Tuning a nanobody against the toxin RelE

The surface covered by this nanobody was a largely helical face of the addiction module toxin RelE, bordered by a strand near the N terminus. It mixed nonpolar patches with exposed charged side chains.

Target sequence: MYTVDYTRQALKTHSKLPRNIALQIREKMADITEDPYAQHGNVTKLQNRAGYGLRVGDWRVIYNIDRGKTIIIVIKIGTRGEVYR

Starting nanobody: EVQLLESGGGEVQPGGSLRLSCAASGFTFSDYDMSWYRQAPGKQREWVSTIFVSGKTRYAESVKGRFTISRDNAKNTLYLQMSSLRAEDTAVYYCAREDLYGSSFYTPRAVDVWGQGTLVTVKP

Structure prediction before any mutation:
Amino acid sequence: MYTVDYTRQALKTHSKLPRNIALQIREKMADITEDPYAQHGNVTKLQNRAGYGLRVGDWRVIYNIDRGKTIIIVIKIGTRGEVYR
Amino acid sequence: EVQLLESGGGEVQPGGSLRLSCAASGFTFSDYDMSWYRQAPGKQREWVSTIFVSGKTRYAESVKGRFTISRDNAKNTLYLQMSSLRAEDTAVYYCAREDLYGSSFYTPRAVDVWGQGTLVTVKP
Repeated sequence: MYTVDYTRQALKTHSKLPRNIALQIREKMADITEDPYAQHGNVTKLQNRAGYGLRVGDWRVIYNIDRGKTIIIVIKIGTRGEVYR
Repeated sequence: EVQLLESGGGEVQPGGSLRLSCAASGFTFSDYDMSWYRQAPGKQREWVSTIFVSGKTRYAESVKGRFTISRDNAKNTLYLQMSSLRAEDTAVYYCAREDLYGSSFYTPRAVDVWGQGTLVTVKP
């Protein structure tokens, strides 16, 4: 089972999310930690950069998988326009 | 004051059943993912089951198919129905409130409020 680690910026954004969005992200990240390489709803592999994007409403969670350390690293959380810069 | 109060523990024969309850107070119960953990003598506290705000449930492999977690948001109560109990299920069982903004899952580090625990003994 993978653990989740957040970058400092991602953690800061996560702590300020609306409660319902934070709950949905947390539940979906729990699913991803169980089997990170399985097909998950609202998750796409990024085409022009490493990692994956999880969509929750207008919010996007950018994460990467470190198989060697069995961790998922949440890199950024933001709105659609903000995270793809 | 946030409180979690477990009840329903006791002695049971192998193959028996128990239902644990956890009364929650001091917070909006329906806004939190809730879990059960257990700690056998001389062992570390281990995750048993989680029920999410959405109602989705998850179970440790050692209890899957034998235990059922549920919640009643109107009564601020979390439940664990245990069946087909085995000697290795003997432990103190803890009600747990998951940290809403925590990054951890299925580990004691994910918990921000613990109950006092209720003892379940499955006789050999």

All structures and binding outcomes here were computed from models of the complex, not measured. Residues are numbered sequentially along each chain, not by an antibody scheme.

In the starting design, which served as the first lead, the binder's CDR1 formed salt bridges with target Arg19 and Arg26, and its CDR2 lay along the target helix from Leu23 to Glu34. CDR3 touched the same helix and extended to target His14, Ser15 and the N-terminal segment. Each candidate was made from the current lead and compared with it.

1. The predicted result of Y106G was a neutral change. In CDR3, binder Tyr106 had rested against target Met1, which glycine only grazed. Nearby hydrogen bonds rearranged, some forming and others breaking, so the ring appeared either dispensable or compensated for. The swap was not kept.

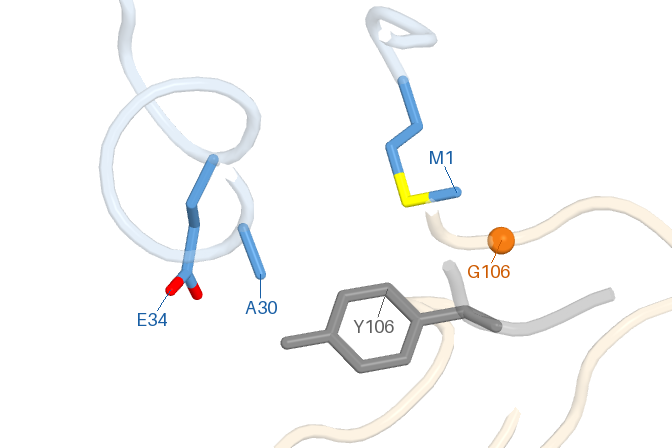
Y106G near target Met1, Ala30 and Glu34, with the old side chain in gray, the new residue in orange and target residues in blue. These views use one predicted model apiece and draw its polar contacts as dashes; the description keeps to bonds found in a majority of the models.

2. Swapped into the current lead, L100T+Y106L left predicted binding about the same. In CDR3, Thr100 gave up the packing of Leu100 against target Arg19 and Leu23. The pose shifted, and binder Leu106 settled against target Tyr6, Ile25, Met29 and Val74, its backbone hydrogen bonding to Tyr6. Gains and losses may have cancelled, and the starting design remained the lead.

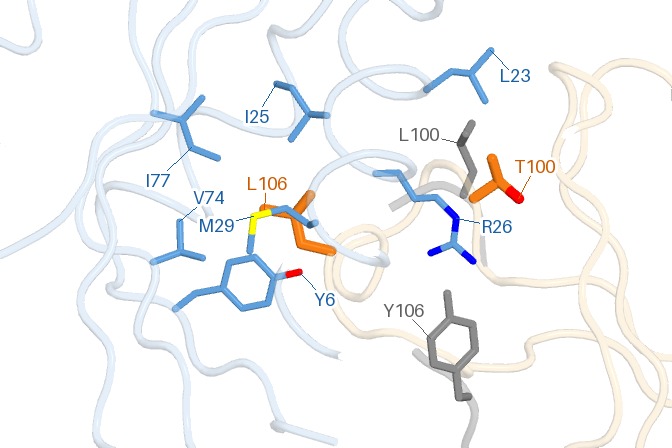
L100T+Y106L, with the old binder overlaid on the new pose, near target Tyr6, Leu23, Ile25, Arg26, Met29 and Val74.

3. The L100V variant was predicted to associate with RelE more readily than the current lead. Binder Val100 lay against target Arg19 and Leu23, as leucine had, while binder Asp31 and Asp33 lost their salt bridges to target Arg19 and Arg26. These contacts did not explain the gain, although a compact, β-branched side chain may have suited the loop. L100V was carried forward.

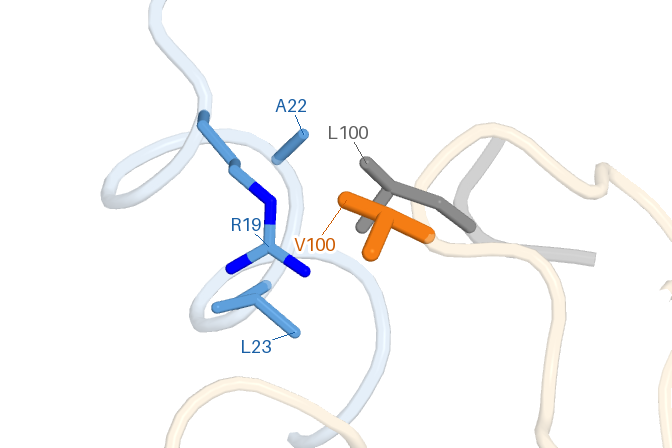
L100V beside target Arg19, Ala22 and Leu23.

4. Adding Y101Q+S104T was expected to make binding much weaker. In CDR3, Tyr101 had covered target His14, Ser15, Leu17 and Ala22; glutamine preserved its hydrogen bonds but lost this packing. Binder Thr104 retained the backbone hydrogen bond to target Arg26. The missing ring was the likelier cause, though the swaps were not separated, and both were discarded.

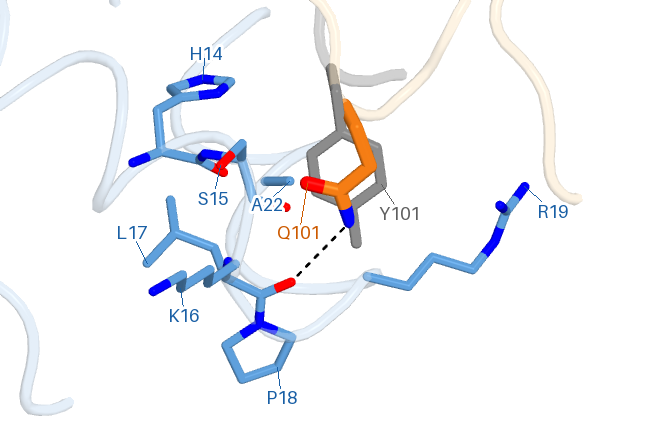
Y101Q among target His14, Ser15, Leu17 and Ala22.

5. All told, the Y101F variant bound more weakly in the model. Binder Phe101 still met target His14, Ser15 and Ala22, but it lost both the packing against Leu17 and the hydrogen bond to that residue's backbone. Because only the hydroxyl had been removed, that group probably helped anchor the ring. Tyrosine was retained.

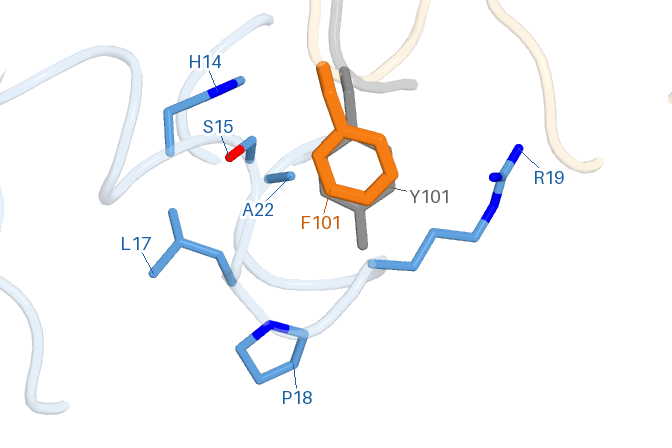
Y101F among target His14, Ser15, Leu17 and Ala22.

6. Relative to the current lead, V100L+Y101F gave a far poorer predicted binder. With leucine back at binder position 100, the CDR1 salt bridges returned, while Phe101 lacked the hydrogen bonds to target His14 and Leu17. Candidates 3 and 5 had shown each residue to be the less favorable choice, and their penalties appeared to accumulate. The lead was unchanged.

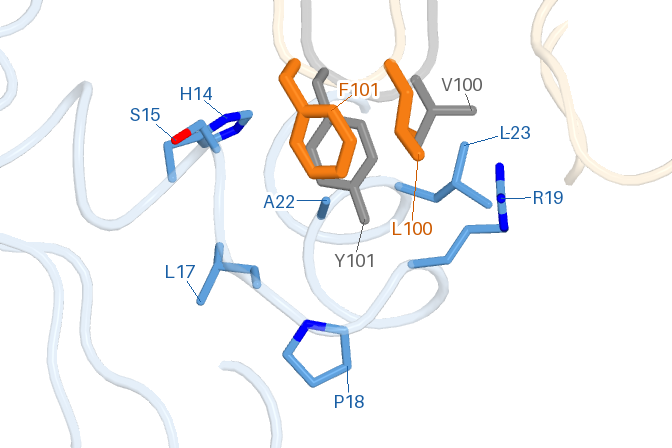
V100L+Y101F near target His14, Leu17, Arg19, Ala22 and Leu23.

7. For Y101D, the prediction was a large setback. Binder Asp101 held no stable contact with RelE. Farther along CDR3, Ser104 lost its hydrogen bond to target Arg26, and Phe105 no longer lay against target Val4 and Arg26. A short, charged side chain probably could not cover the tyrosine's site or support the neighboring loop, and the swap was rejected.

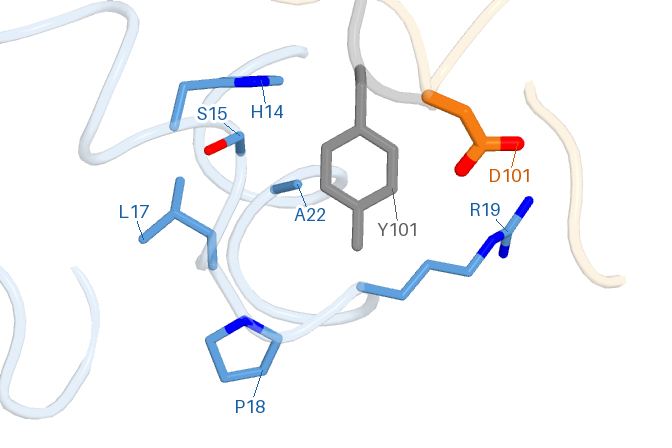
Y101D with target His14, Ser15, Leu17 and Ala22.

8. Introduced into the current lead, V100L+F105V severely impaired modelled binding. In CDR3, Phe105 had spanned target Val4, Arg26, Met29 and Ala30, whereas valine reached only Ala30. Binder Leu100 still met target Arg19 and Leu23. The drop exceeded the difference between leucine and valine in candidate 3, suggesting that losing the ring added a cost. Neither swap was kept.

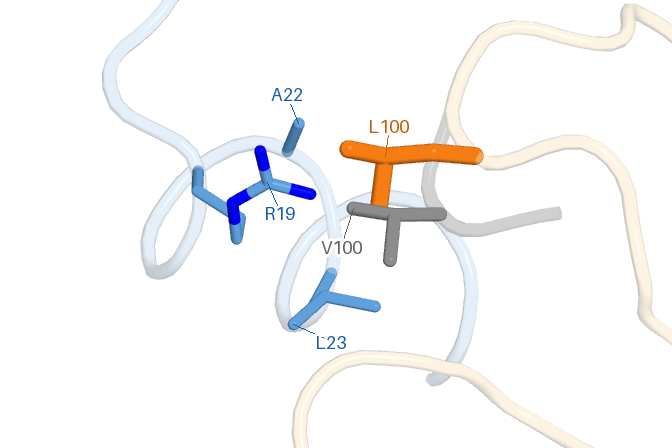
V100L beside target Arg19, Ala22 and Leu23.

9. The S104V variant was computed to associate about as readily as the current lead. Binder residue 104 bonded to target Arg26 through its backbone, which valine could offer just as serine did. The side chain therefore seemed to matter little, and serine stayed.

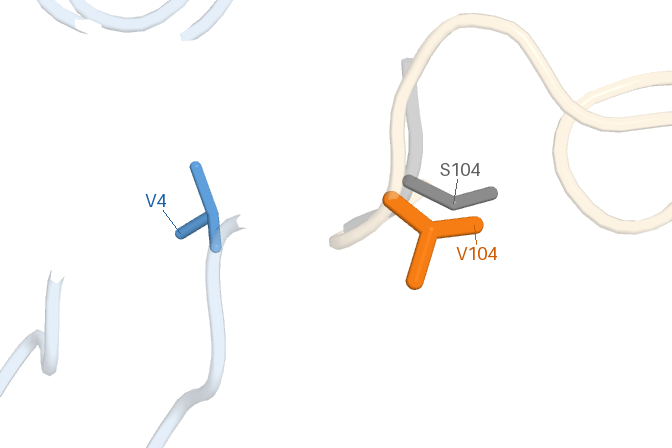
S104V near target Val4.

10. Adding Y32D was expected to make little difference to binding. In CDR1, Tyr32 had leaned against target Arg19, and aspartate replaced that contact with a salt bridge. Binder Lys56 also paired with target Glu27. Charged groups must shed some water to pair, which may explain why the new bridges brought no net advantage. The swap was not adopted.

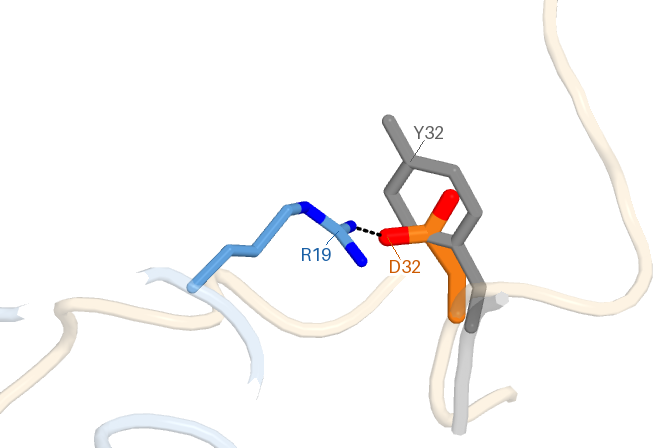
Y32D beside target Arg19.

11. Overall, the S103T variant was predicted to bind more strongly. In CDR3, Ser103 had touched only target Tyr6, while threonine also reached Leu11 and His14. Its added methyl group plausibly filled space among these side chains, outweighing the loss of the backbone hydrogen bond between binder Tyr101 and target His14. S103T joined L100V in the current lead.

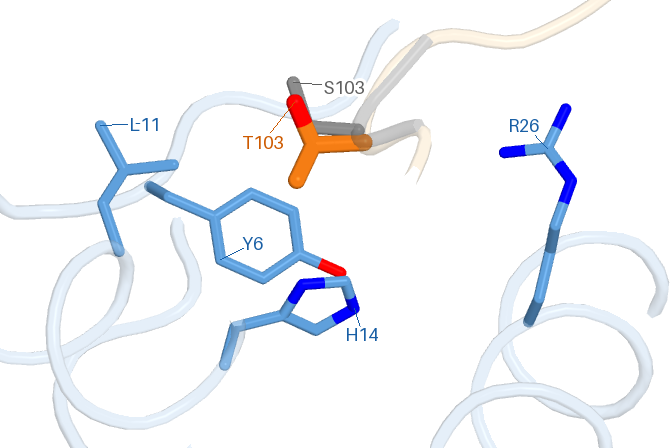
S103T among target Tyr6, Leu11, His14 and Arg26.

12. Compared with the current lead, T103N made a poorer binder in the model. Binder Asn103 kept contact with target Tyr6 and Leu11 but not His14. Binder Tyr101 regained its hydrogen bond to target His14 and lost another to the backbone of Arg19. The polar amide probably fitted this partly nonpolar site less well than threonine, which was retained.

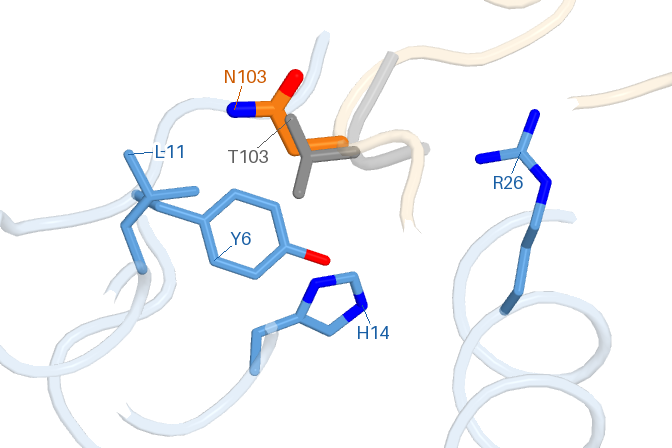
T103N among target Tyr6, Leu11, His14 and Arg26.

13. The computed result of D31K+Y101S was a large setback. In CDR1, Lys31 preserved the backbone hydrogen bond to target Arg19 despite the charge reversal. Binder Ser101 merely brushed target His14, losing the tyrosine's packing and its hydrogen bonds to Leu17 and Arg19. Earlier single swaps pointed to position 101, although a cost from D31K could not be excluded. Both were dropped.

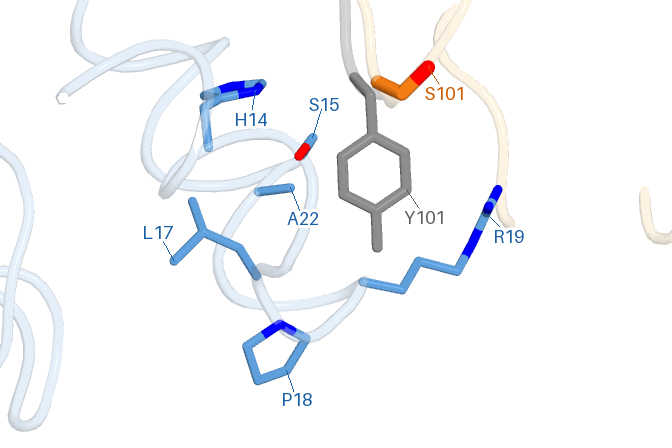
Y101S with target His14, Leu17, Arg19 and Ala22.

14. Swapped into the current lead, G102S+Y106N boosted predicted binding. In CDR3, Ser102 kept glycine's backbone hydrogen bond to target Arg26, and Asn106 largely withdrew from target Met1. Elsewhere, binder Lys56 moved its packing from target Asp31 to Glu27, binder Arg58 met target Ala30, and framework Lys64 formed a salt bridge with target Glu34. The benefit may thus have been indirect and could not be assigned to either swap alone. Both were carried forward.

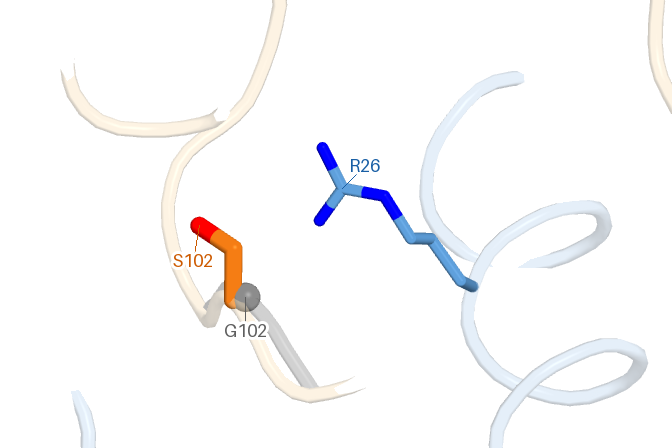
G102S beside target Arg26.

15. The S54T variant was predicted to associate about as readily as the current lead. In CDR2, Thr54 maintained serine's hydrogen bond to target Glu27 and added packing against it. A methyl group beside a charged residue probably offered little hydrophobic benefit, and serine was kept.

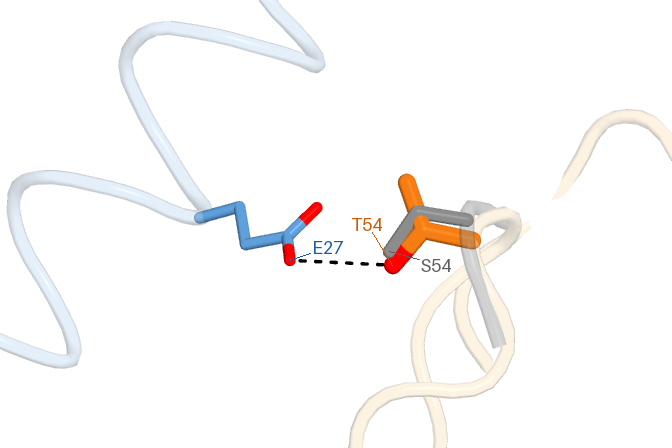
S54T beside target Glu27.

16. Adding S104D was expected to leave binding essentially unchanged. Binder Asp104 made the same backbone hydrogen bond to target Arg26 as serine, without forming a salt bridge. As with valine, the position appeared to contribute through its main chain. The swap was not adopted.

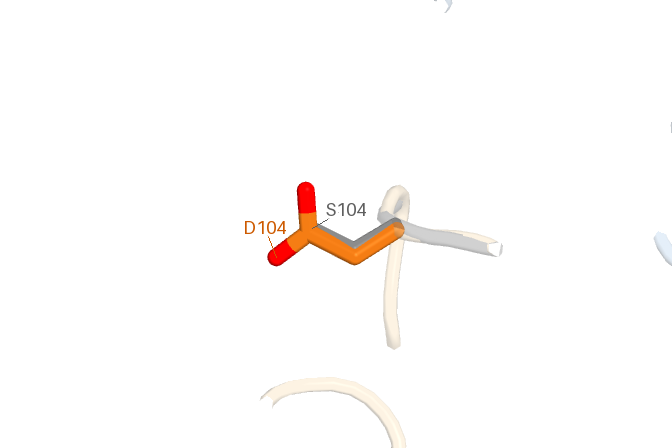
S104D, with no target residue close enough to be drawn.

The best design overall was candidate 14, which carried L100V+G102S+S103T+Y106N. It had a confidently modelled interface and was predicted to bind far better than the starting nanobody.

Final sequence: EVQLLESGGGEVQPGGSLRLSCAASGFTFSDYDMSWYRQAPGKQREWVSTIFVSGKTRYAESVKGRFTISRDNAKNTLYLQMSSLRAEDTAVYYCAREDVYSTSFNTPRAVDVWGQGTLVTVKP

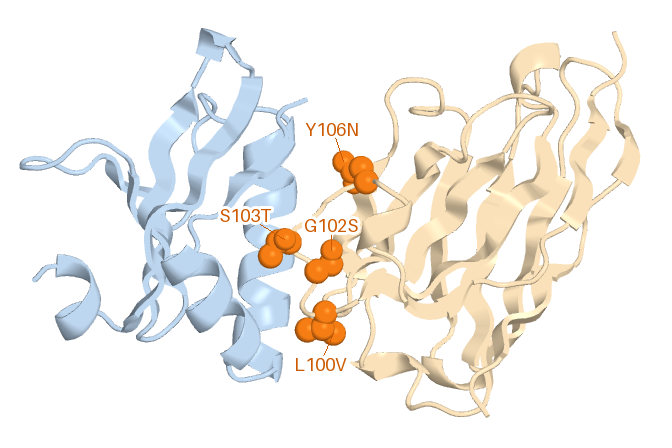
The whole final complex, with the target in pale blue, the binder in pale orange and side chains differing from the start as orange spheres.

The predictions favored a binder with close-fitting CDR3 side chains. The clearest preference was for Tyr101, with its ring against target Ser15, Leu17 and Ala22 and its hydroxyl bonded to the target backbone. Valine was preferred to leucine at binder position 100, against target Arg19 and Leu23, and threonine to serine or asparagine at 103, against target Tyr6, Leu11 and His14. A large aromatic residue at binder position 105 appeared to suit the patch around target Val4 and Met29, though this evidence came from a paired swap. Binder Ser102 and Asn106 were favored as a pair.

Around this core, the final model placed binder Glu98 opposite target Arg26, and binder Lys56, Arg58 and Lys64 along the acidic target residues Glu27, Asp31 and Glu34. Extra salt bridges alone did not reliably improve predicted binding, and the single swaps at binder positions 32, 54, 104 and 106 were neutral. The predictions argued chiefly against removing the ring or hydroxyl of binder Tyr101, restoring leucine at 100, replacing Thr103 with an amide and, less certainly, shrinking Phe105.